The target is a CRISPR-associated protein from Desulfobacteraceae, or possibly one domain of it: MKKLYLMFNHTLQPEQKAWADDHFGPCRVIEMPDHLKASWGQIPSDCETLFSRLAPFRDWLDQYGKANDLVLIQGDFGATYLMVAHAVEKGLVPVYATTERKALETRMPDGTVKMEHQFRFCRFRKYGE

The starting design was a 63-residue minibinder: QIEFQDDNDFMNAAFRAVQTGDFTEEPLESFMRYAGQDQALYDFILFVAREYERRRRRRRRRQ

Structure prediction before any mutation:
Amino acid sequence: MKKLYLMFNHTLQPEQKAWADDHFGPCRVIEMPDHLKASWGQIPSDCETLFSRLAPFRDWLDQYGKANDLVLIQGDFGATYLMVAHAVEKGLVPVYATTERKALETRMPDGTVKMEHQFRFCRFRKYGE
Amino acid sequence: QIEFQDDNDFMNAAFRAVQTGDFTEEPLESFMRYAGQDQALYDFILFVAREYERRRRRRRRRQ
């Protein structure tokens, strides 16, 4: 069974899991250890270099990831870019979720119209494709 | 003509442009248009430009 490693700081929604199972085949979801989750959510915006700071994340994927395992990578753009490059180099399949913004109009009891924006999961897409 | 569905799609397009050597004037204009006034997206474009130049220099050093 393929593994889907989660390198992002949100909860994988049931719709996303179902989509992955249907399109990538059944997969087992693997979350980062708590300390990596915390670090991934707090990538410093003011650091001069980022590559060396990402070593724990590279080590985690290197230790547990196997060829053709999936990894969902989303977060700080620079960190994501570097981790996607590493995943490809190691034969993993880095993916991201696409979303669609939809405008919702709600008629309020006082006769006014409220405009809201809703982001809906669309699909996973492979980086580099 | 490059269209980006969201930030992740934009990031993937930038990744592809570096990998294929296509980080040129037209894709760059599309990236800048998408970034608009967003400082984080603009900073990412600068980061990608640096990565692109690094890969270009490696290809030139084959001599």
């Amino acid at each position: 069974m393929k593994k889907l490693y989660l390198m992002f700081n949100h909860t994988l929604q049931p719709e996303q899991k179902a989509w992955a199972d249907d399109h990538f085949g059944p997969c087992r979801v693997i979350e980062m250890p708590d300390h990596l989750k915390a670090s991934w959510g707090q990538i410093p915006s003011d650091c001069e270099t980022l590559f060396s700071r990402l070593a724990p994340f590279r080590d985690w994927l290197d230790q547990y990831g196997k060829a053709n395992d999936l990894v969902l990578i989303q977060g700080d753009f620079g960190a994501t870019y570097l981790m996607v490059a590493h995943a490809v180099e190691k034969g993993l399949v880095p993916v991201y979720a696409t979303t669609e913004r939809k405008a919702l109009e709600t008629r309020m009891p006082d006769g006014t119209v409220k405009m809201e924006h809703q982001f809906r999961f669309c699909r996973f897409r492979k980086y580099g494709e | 003509q490059i269209e980006f569905q969201d930030d992740n799609d934009f990031m993937n397009a930038a990744f592809r442009a570096v990998q294929t050597g296509d980080f040129t004037e037209e894709p760059l204009e599309s990236f800048m248009r998408y970034a608009g006034q967003d400082q984080a997206l603009y900073d990412f474009i600068l980061f990608v430009a640096r990565e692109y130049e690094r890969r270009r220099r490696r290809r030139r050093r084959r001599q």

The site centered on a target helix carrying Phe77, Tyr81 and smaller hydrophobic residues. Beside it lay Tyr96 and Arg125, both on strands, and the target's tail of Tyr127, Gly128 and Glu129. The binder met this surface with its first and third helices and a short opening loop.

All structures and binding effects described here were computed rather than measured. Each variant was made from the best design so far, called the parent, and compared with it. Mutations always refer to the binder.

## Variant 1: D6Y and F47M

With D6Y and F47M, the design ranked below the parent in predicted binding. In the opening loop, Asp6 had hydrogen-bonded to the side chain and backbone of target Thr99, while Phe47 in the third helix lay against target Gly78, Tyr81 and Leu82. The variant could not be placed reliably on the target, so its contacts were unknown.

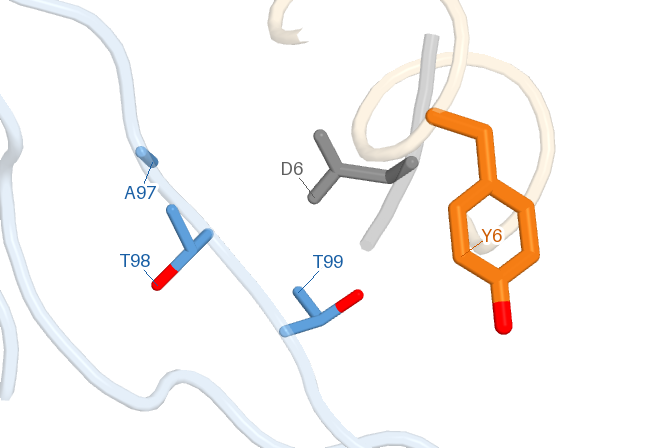
D6Y near target Ala97, Thr98 and Thr99, with the old side chain in gray, the new one in orange and the target's residues in blue. In every panel, a dashed line is a polar contact in that particular model; some don't hold up in repeat predictions, and the text doesn't count them.

## Variant 2: D6E and F47H

When the binder carried D6E and F47H, its predicted affinity fell. Glutamate kept the loop's negative charge on a longer side chain, and histidine offered a smaller, more polar ring to a hydrophobic patch. Either could have spoiled the fit, but no dependable binding arrangement emerged to show which.

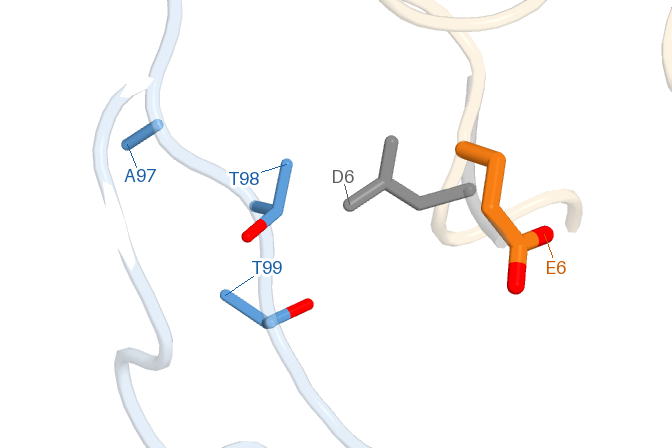
D6E beside target Ala97, Thr98 and Thr99.

## Variant 3: M11I and E51D

Modelling suggested that M11I and E51D enhanced recognition of the target. In the first helix, Ile11 kept methionine's contacts with target Phe77 and Thr80 but gave up Tyr81. In the third, Asp51 rested against target Tyr81 as glutamate had, and added a hydrogen bond to it.

Binder Phe15 also reached target Val88, and binder Phe44 reached target Gly78, although the opening loop lost its hydrogen bonds to target Thr99. The shorter, less flexible side chains may have seated the helices better. Both mutations were carried forward.

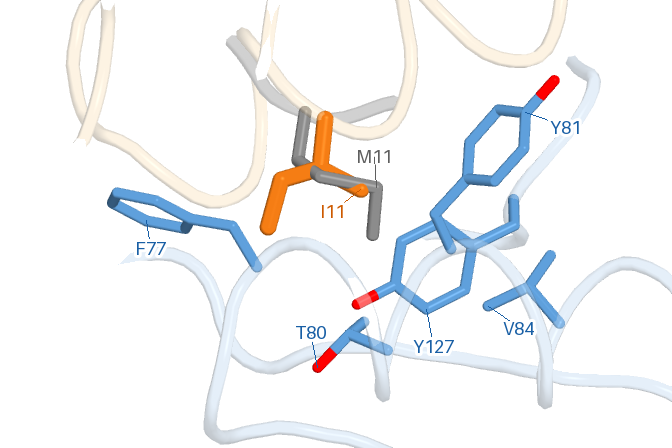
M11I among target Phe77, Thr80, Tyr81, Val84 and Tyr127.

## Variant 4: N12S and L41A

Judged against the parent, N12S and L41A conferred greatly improved predicted binding. Ser12, in the first helix, lost asparagine's hydrogen bond to target Tyr96, yet still nestled against Tyr96 and Tyr127 and bonded to the Gly128 backbone. Ala41, in the third, kept leucine's contact with target Phe77.

Binder Phe10 now met target Phe77, and binder Ile11 gained target Tyr81 and Tyr127, while some packing against target Gly78, Gly128 and Glu129 disappeared. Trimming the side chains plausibly let their neighbors settle against the aromatic rings. This variant became the parent.

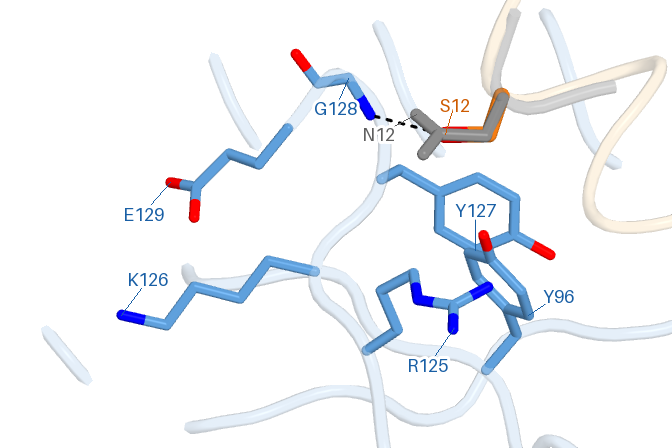
N12S with target Tyr96 and the stretch from Arg125 to Glu129.

## Variant 5: S12E and F47N

When S12E and F47N were applied, predicted binding went down sharply. Glu12 kept serine's contacts and added a hydrogen bond to the backbone of target Glu129, but binder Ile11 lost target Tyr127. Asn47 made no lasting contact where phenylalanine had covered target Tyr81 and Leu82. The extra hydrogen bond apparently could not repay the lost hydrophobic packing.

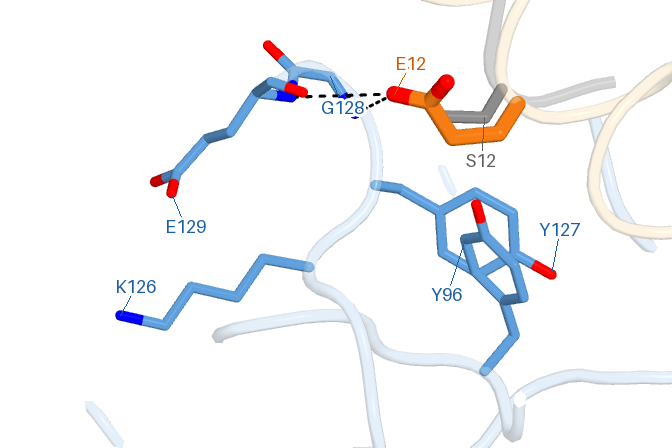
S12E beside target Tyr96, Tyr127, Gly128 and Glu129.

## Variant 6: F10W and R16H

The computed result for F10W and R16H was much weaker binding. In the parent's first helix, Phe10 touched target Phe77 and Arg16 lay against target Gly128. Tryptophan may have been too bulky, or histidine too short to reach the tail, but the modelled complex was too uncertain to tell.

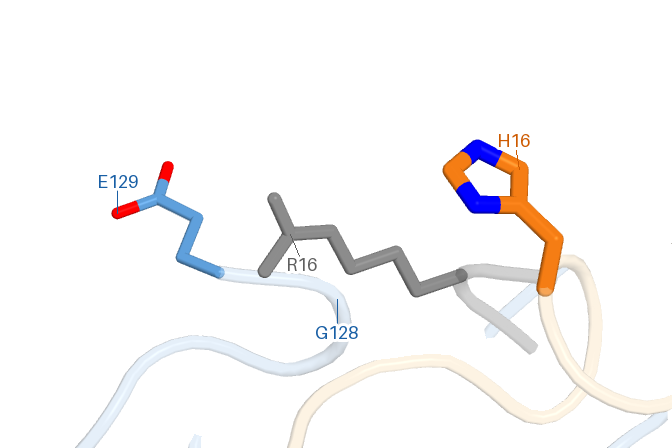
R16H near target Gly128 and Glu129, with the variant laid onto the parent's pose.

## Variant 7: D9H and A13V

With D9H and A13V, both in the first helix, the design ranked above the parent in predicted binding. Asp9 had made a hydrogen bond to target Tyr96 and a salt bridge to target Arg125, whereas His9 only grazed them. Binder Gln5 picked up a hydrogen bond to that arginine. Position 13 had no consistent target contact before or after.

These contacts do not readily explain the gain, though they suggest the salt bridge was dispensable. Both mutations passed into the new parent.

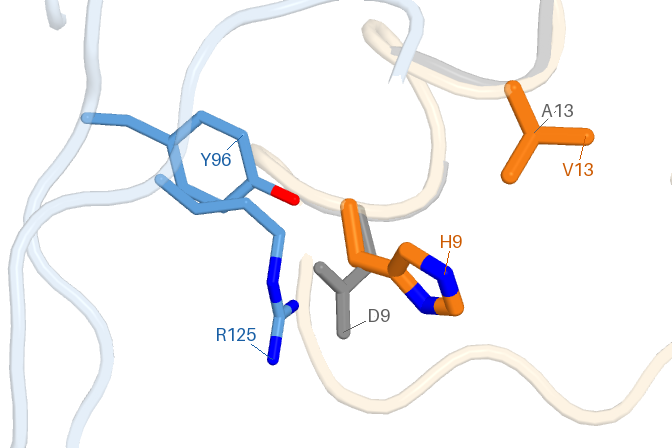
D9H and A13V with target Tyr96 and Arg125.

## Variant 8: D7R and F47Y

Once the binder carried D7R and F47Y, its expected affinity fell. Arg7, early in the first helix, kept aspartate's contact with target Phe77 and added a hydrogen bond to the Gly75 backbone. Tyr47 still covered target Tyr81 and Leu82, but binder Asp51 stopped packing against Tyr81. The added hydroxyl may have disturbed that corner, although the contacts give no clear cause.

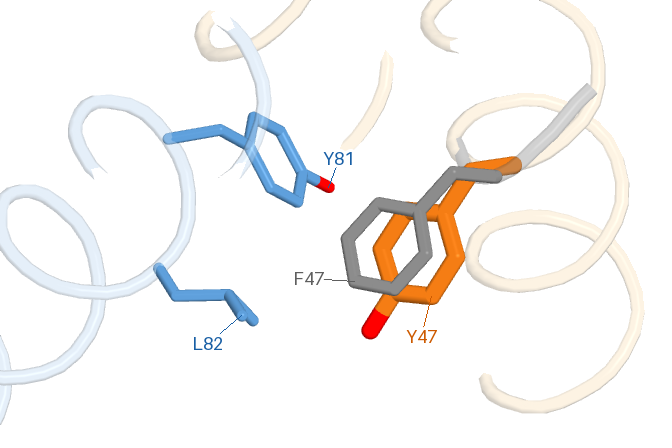
F47Y beside target Tyr81 and Leu82.

## Variant 9: H9F and F10W

Modelling suggested that H9F and F10W severely hindered recognition. Phe9, like histidine, merely brushed target Tyr96 and Arg125. Trp10 lost the contact with target Phe77, as did binder Ala40 and Ala41. Binder Asn8 gained a hydrogen bond to target Tyr127, while binder Gln5 lost its bond to Arg125. A plausible reading is that the larger ring at position 10 disrupted the cluster around Phe77.

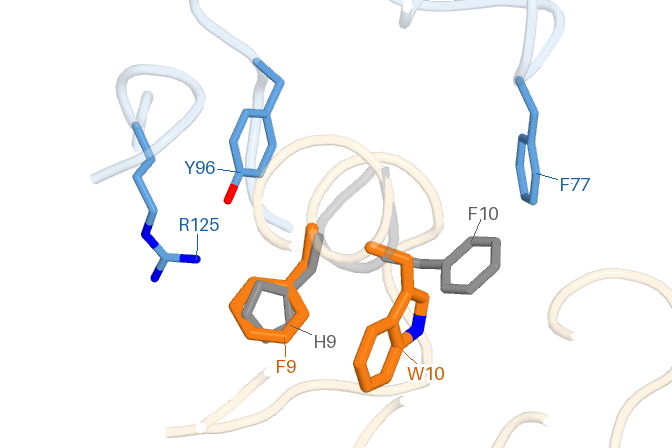
H9F and F10W with target Phe77, Tyr96 and Arg125.

## Variant 10: D7P and F10L

Compared with the parent, D7P and F10L gave greatly diminished predicted binding. Both positions still touched target Phe77. Binder His9 gained a hydrogen bond to target Tyr96, and binder Gln5 lost its bond to target Arg125. Such modest changes leave the large drop unexplained, though proline constrains the backbone and leucine lacks a flat aromatic face.

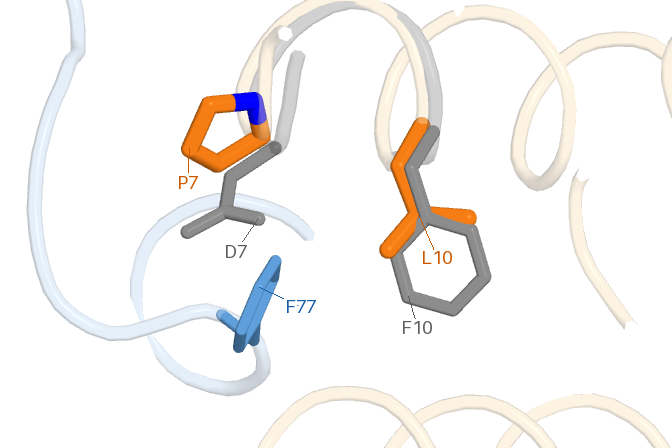
D7P and F10L around target Phe77.

## Variant 11: I11L and S12Y

When I11L and S12Y were introduced, computed binding went down steeply, and no trustworthy pose remained. Ile11 had sat among target Phe77, Thr80, Tyr81 and Tyr127, with Ser12 tucked against target Tyr96 and the tail. Tyrosine probably needed more room than serine's niche offered, and leucine's different branching may have added to the mismatch.

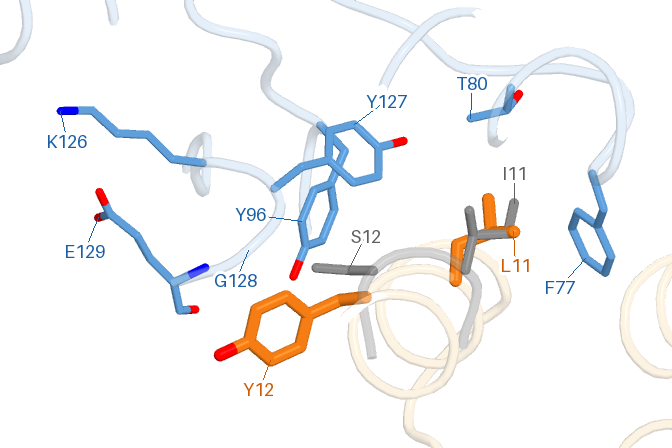
I11L and S12Y with target Phe77, Thr80, Tyr96, Tyr127 and Gly128.

## Variant 12: D7V and N8F

For D7V and N8F, the calculation gave much weaker binding. Asp7 had touched target Phe77, and Asn8 had fitted against target Gln74 and Tyr96. The new contacts could not be assigned. Aspartate often stabilizes the start of a helix, which valine does poorly, and phenylalanine may have overfilled asparagine's space.

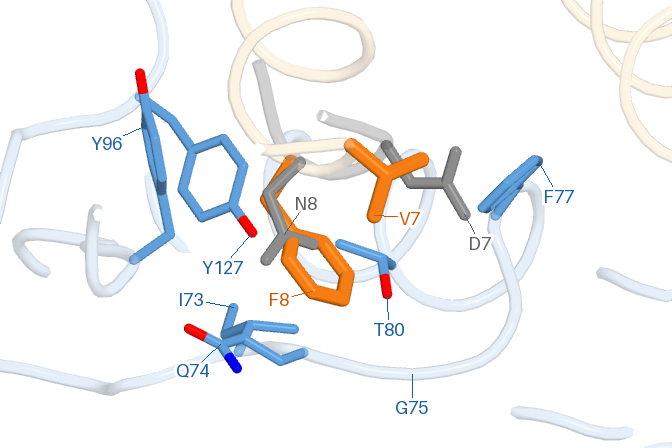
D7V and N8F near target Gln74, Gly75, Phe77, Tyr96 and Tyr127.

## Variant 13: S12L and F44Y

With S12L and F44Y, the design ranked far below the parent in predicted binding, and its placement was unresolved. Leucine put a larger, nonpolar group where Ser12 had bonded to the backbone of target Gly128. Tyrosine added a hydroxyl to a third-helix ring that had pressed against target Phe77, Gly78 and Tyr81. Crowding at either position could account for the loss.

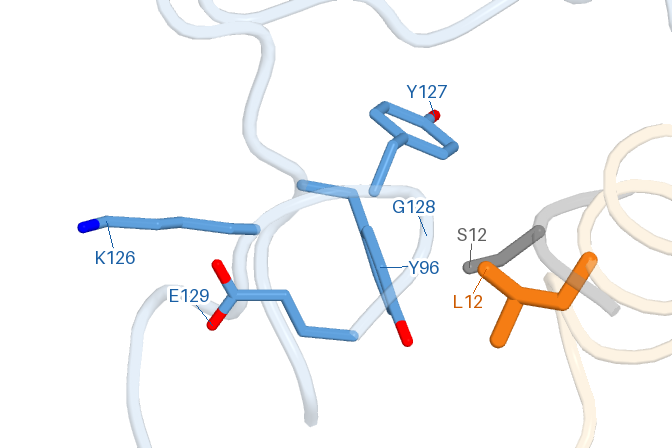
S12L beside target Tyr96, Tyr127 and Gly128.

## Variant 14: I11S and F47I

When the binder carried I11S and F47I, its predicted affinity plunged. Both original side chains had touched target Tyr81, with Ile11 also reaching Phe77, Thr80 and Tyr127, and Phe47 reaching Leu82. No reliable complex emerged, but a small polar serine and a ringless isoleucine would probably cover much less of this hydrophobic surface.

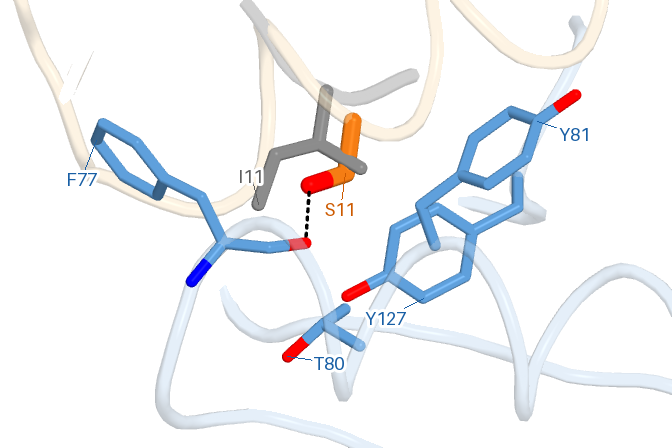
I11S among target Phe77, Thr80, Tyr81 and Tyr127.

## Variant 15: S12F and A41Y

Modelling suggested that S12F and A41Y strongly hindered recognition. Large rings replaced the small residues facing target Tyr96 and Tyr127 at position 12, and target Phe77 at position 41. The binder's position was uncertain, but crowding would fit with variant 4, where shrinking the same pair had helped.

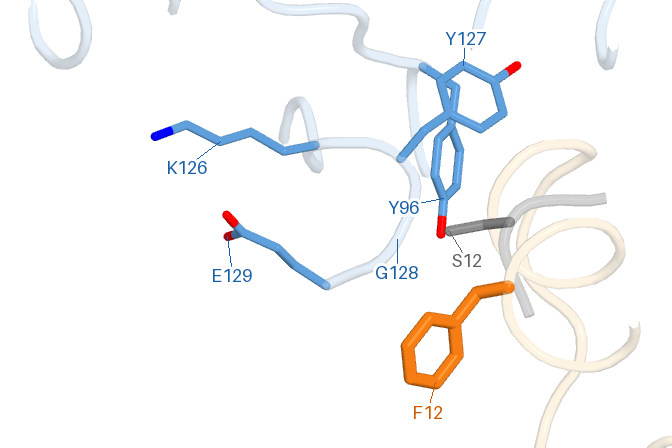
S12F near target Tyr96, Tyr127 and Gly128, with the variant overlaid on the parent's pose.

## Variant 16: V18L and D51E

Judged against the parent, V18L and D51E conferred much poorer predicted binding. Leu18, in the first helix, leaned on target Tyr81, which valine had only skimmed, and binder Arg55 gained a hydrogen bond to it. However, Glu51 lost both aspartate's hydrogen bond and its packing there. Binder Val48 also left Tyr81, and binder Phe44 left target Gly78. Together with variant 3, this suggests that the shorter acid suited position 51 better.

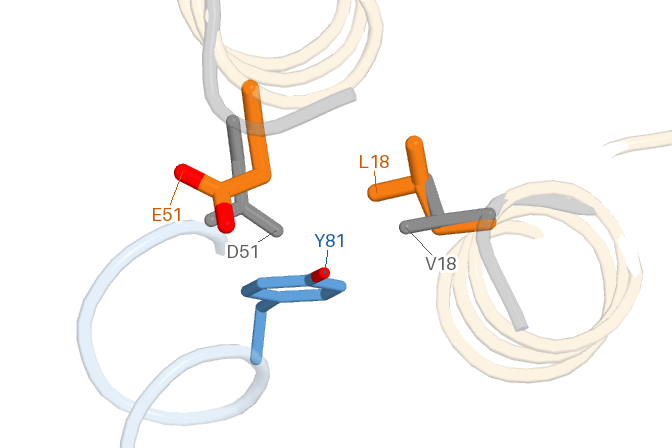
V18L and D51E around target Tyr81.

## Variant 17: H9R and A41Q

When H9R and A41Q were applied, modelled binding went down substantially. Arg9 made fuller contact with target Tyr96 than histidine had, but brought its positive charge close to target Arg125. Gln41 still touched target Phe77, while binder Ala40 no longer did, and binder Gln5 lost its bond to Arg125. Charge repulsion and extra bulk beside Phe77 may both have contributed.

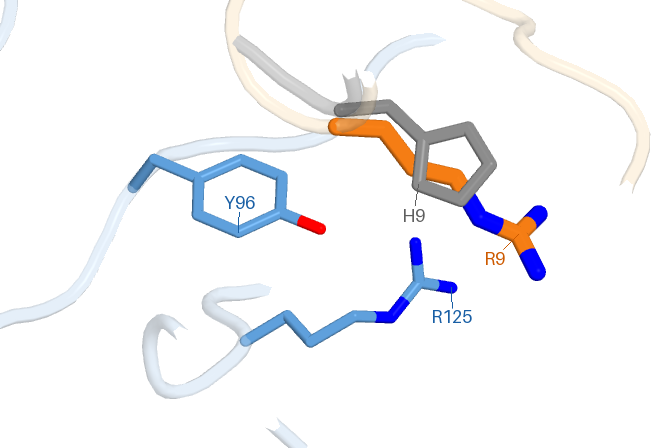
H9R beside target Tyr96 and Arg125.

## Variant 18: F44T and F47E

The computed outcome for F44T and F47E was far weaker binding, with no credible pose. The two phenylalanines had formed an aromatic face on the third helix, spanning target Phe77, Gly78, Tyr81 and Leu82. A small threonine and a charged glutamate were probably poor substitutes against that largely nonpolar stretch.

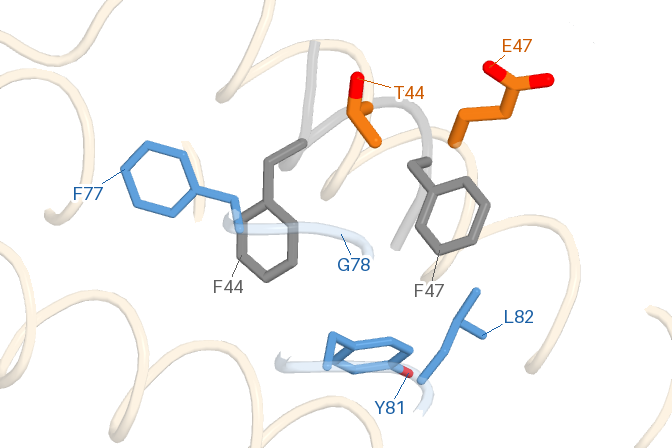
F44T and F47E near target Phe77, Gly78, Tyr81 and Leu82, with the variant laid onto the parent's pose.

## Variant 19: V48F and D51L

With V48F and D51L, the design ranked far below the parent in predicted binding. Val48 and Asp51 had both met target Tyr81 from the third helix. Leucine's side chain cannot replace aspartate's hydrogen bond, and phenylalanine may have crowded the tyrosine, although the structure was too uncertain to confirm this.

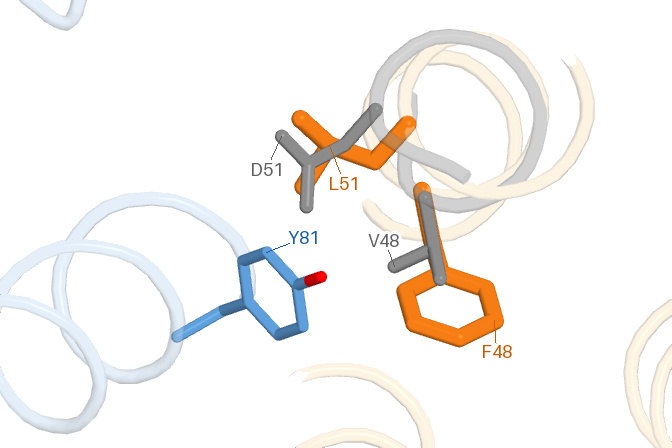
V48F and D51L beside target Tyr81, with the variant overlaid on the parent's pose.

## What this target wants

The best design was variant 7, which combined D9H, M11I, N12S, A13V, L41A and E51D. It was predicted to bind far better than the starting design, with a confidently modelled interface.

Its sequence was: QIEFQDDNHFISVAFRAVQTGDFTEEPLESFMRYAGQDQAAYDFILFVARDYERRRRRRRRRQ

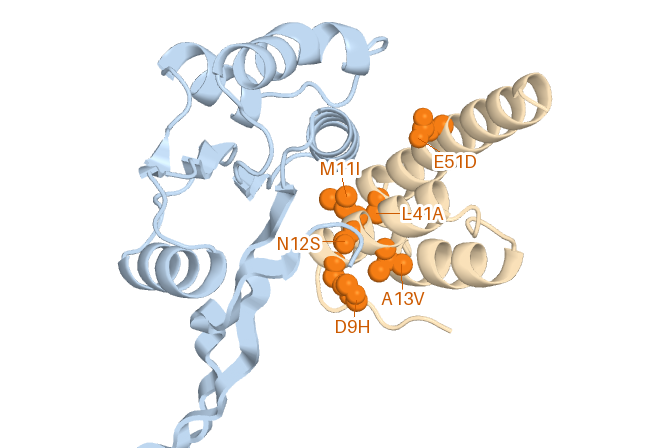
The whole final complex, with the target in pale blue, the binder in pale orange and the side chains that differ from the start as orange spheres.

The predictions favor close hydrophobic packing around target Phe77 and Tyr81. The binder's first helix supplied it through Phe10, Ile11 and Phe15, and the third through Phe44, Phe47 and Val48. Beside these, they favor small residues: serine at binder position 12 against target Tyr96 and the tail, and alanine at 41 against Phe77. At position 51, they favor a short aspartate that can hydrogen-bond to target Tyr81. Mutations always came in pairs, and binder Phe15 was never varied, so each individual preference is an inference.

The predictions argue against bulk at binder positions 12 and 41, tryptophan at 10, and a positive charge at 9 next to target Arg125. They also favor keeping phenylalanine at 10, 44 and 47, since every variant that replaced one fared worse. An added hydrogen bond seldom made up for disturbed packing, so the modelled priority is a snug fit around the target's aromatic rings.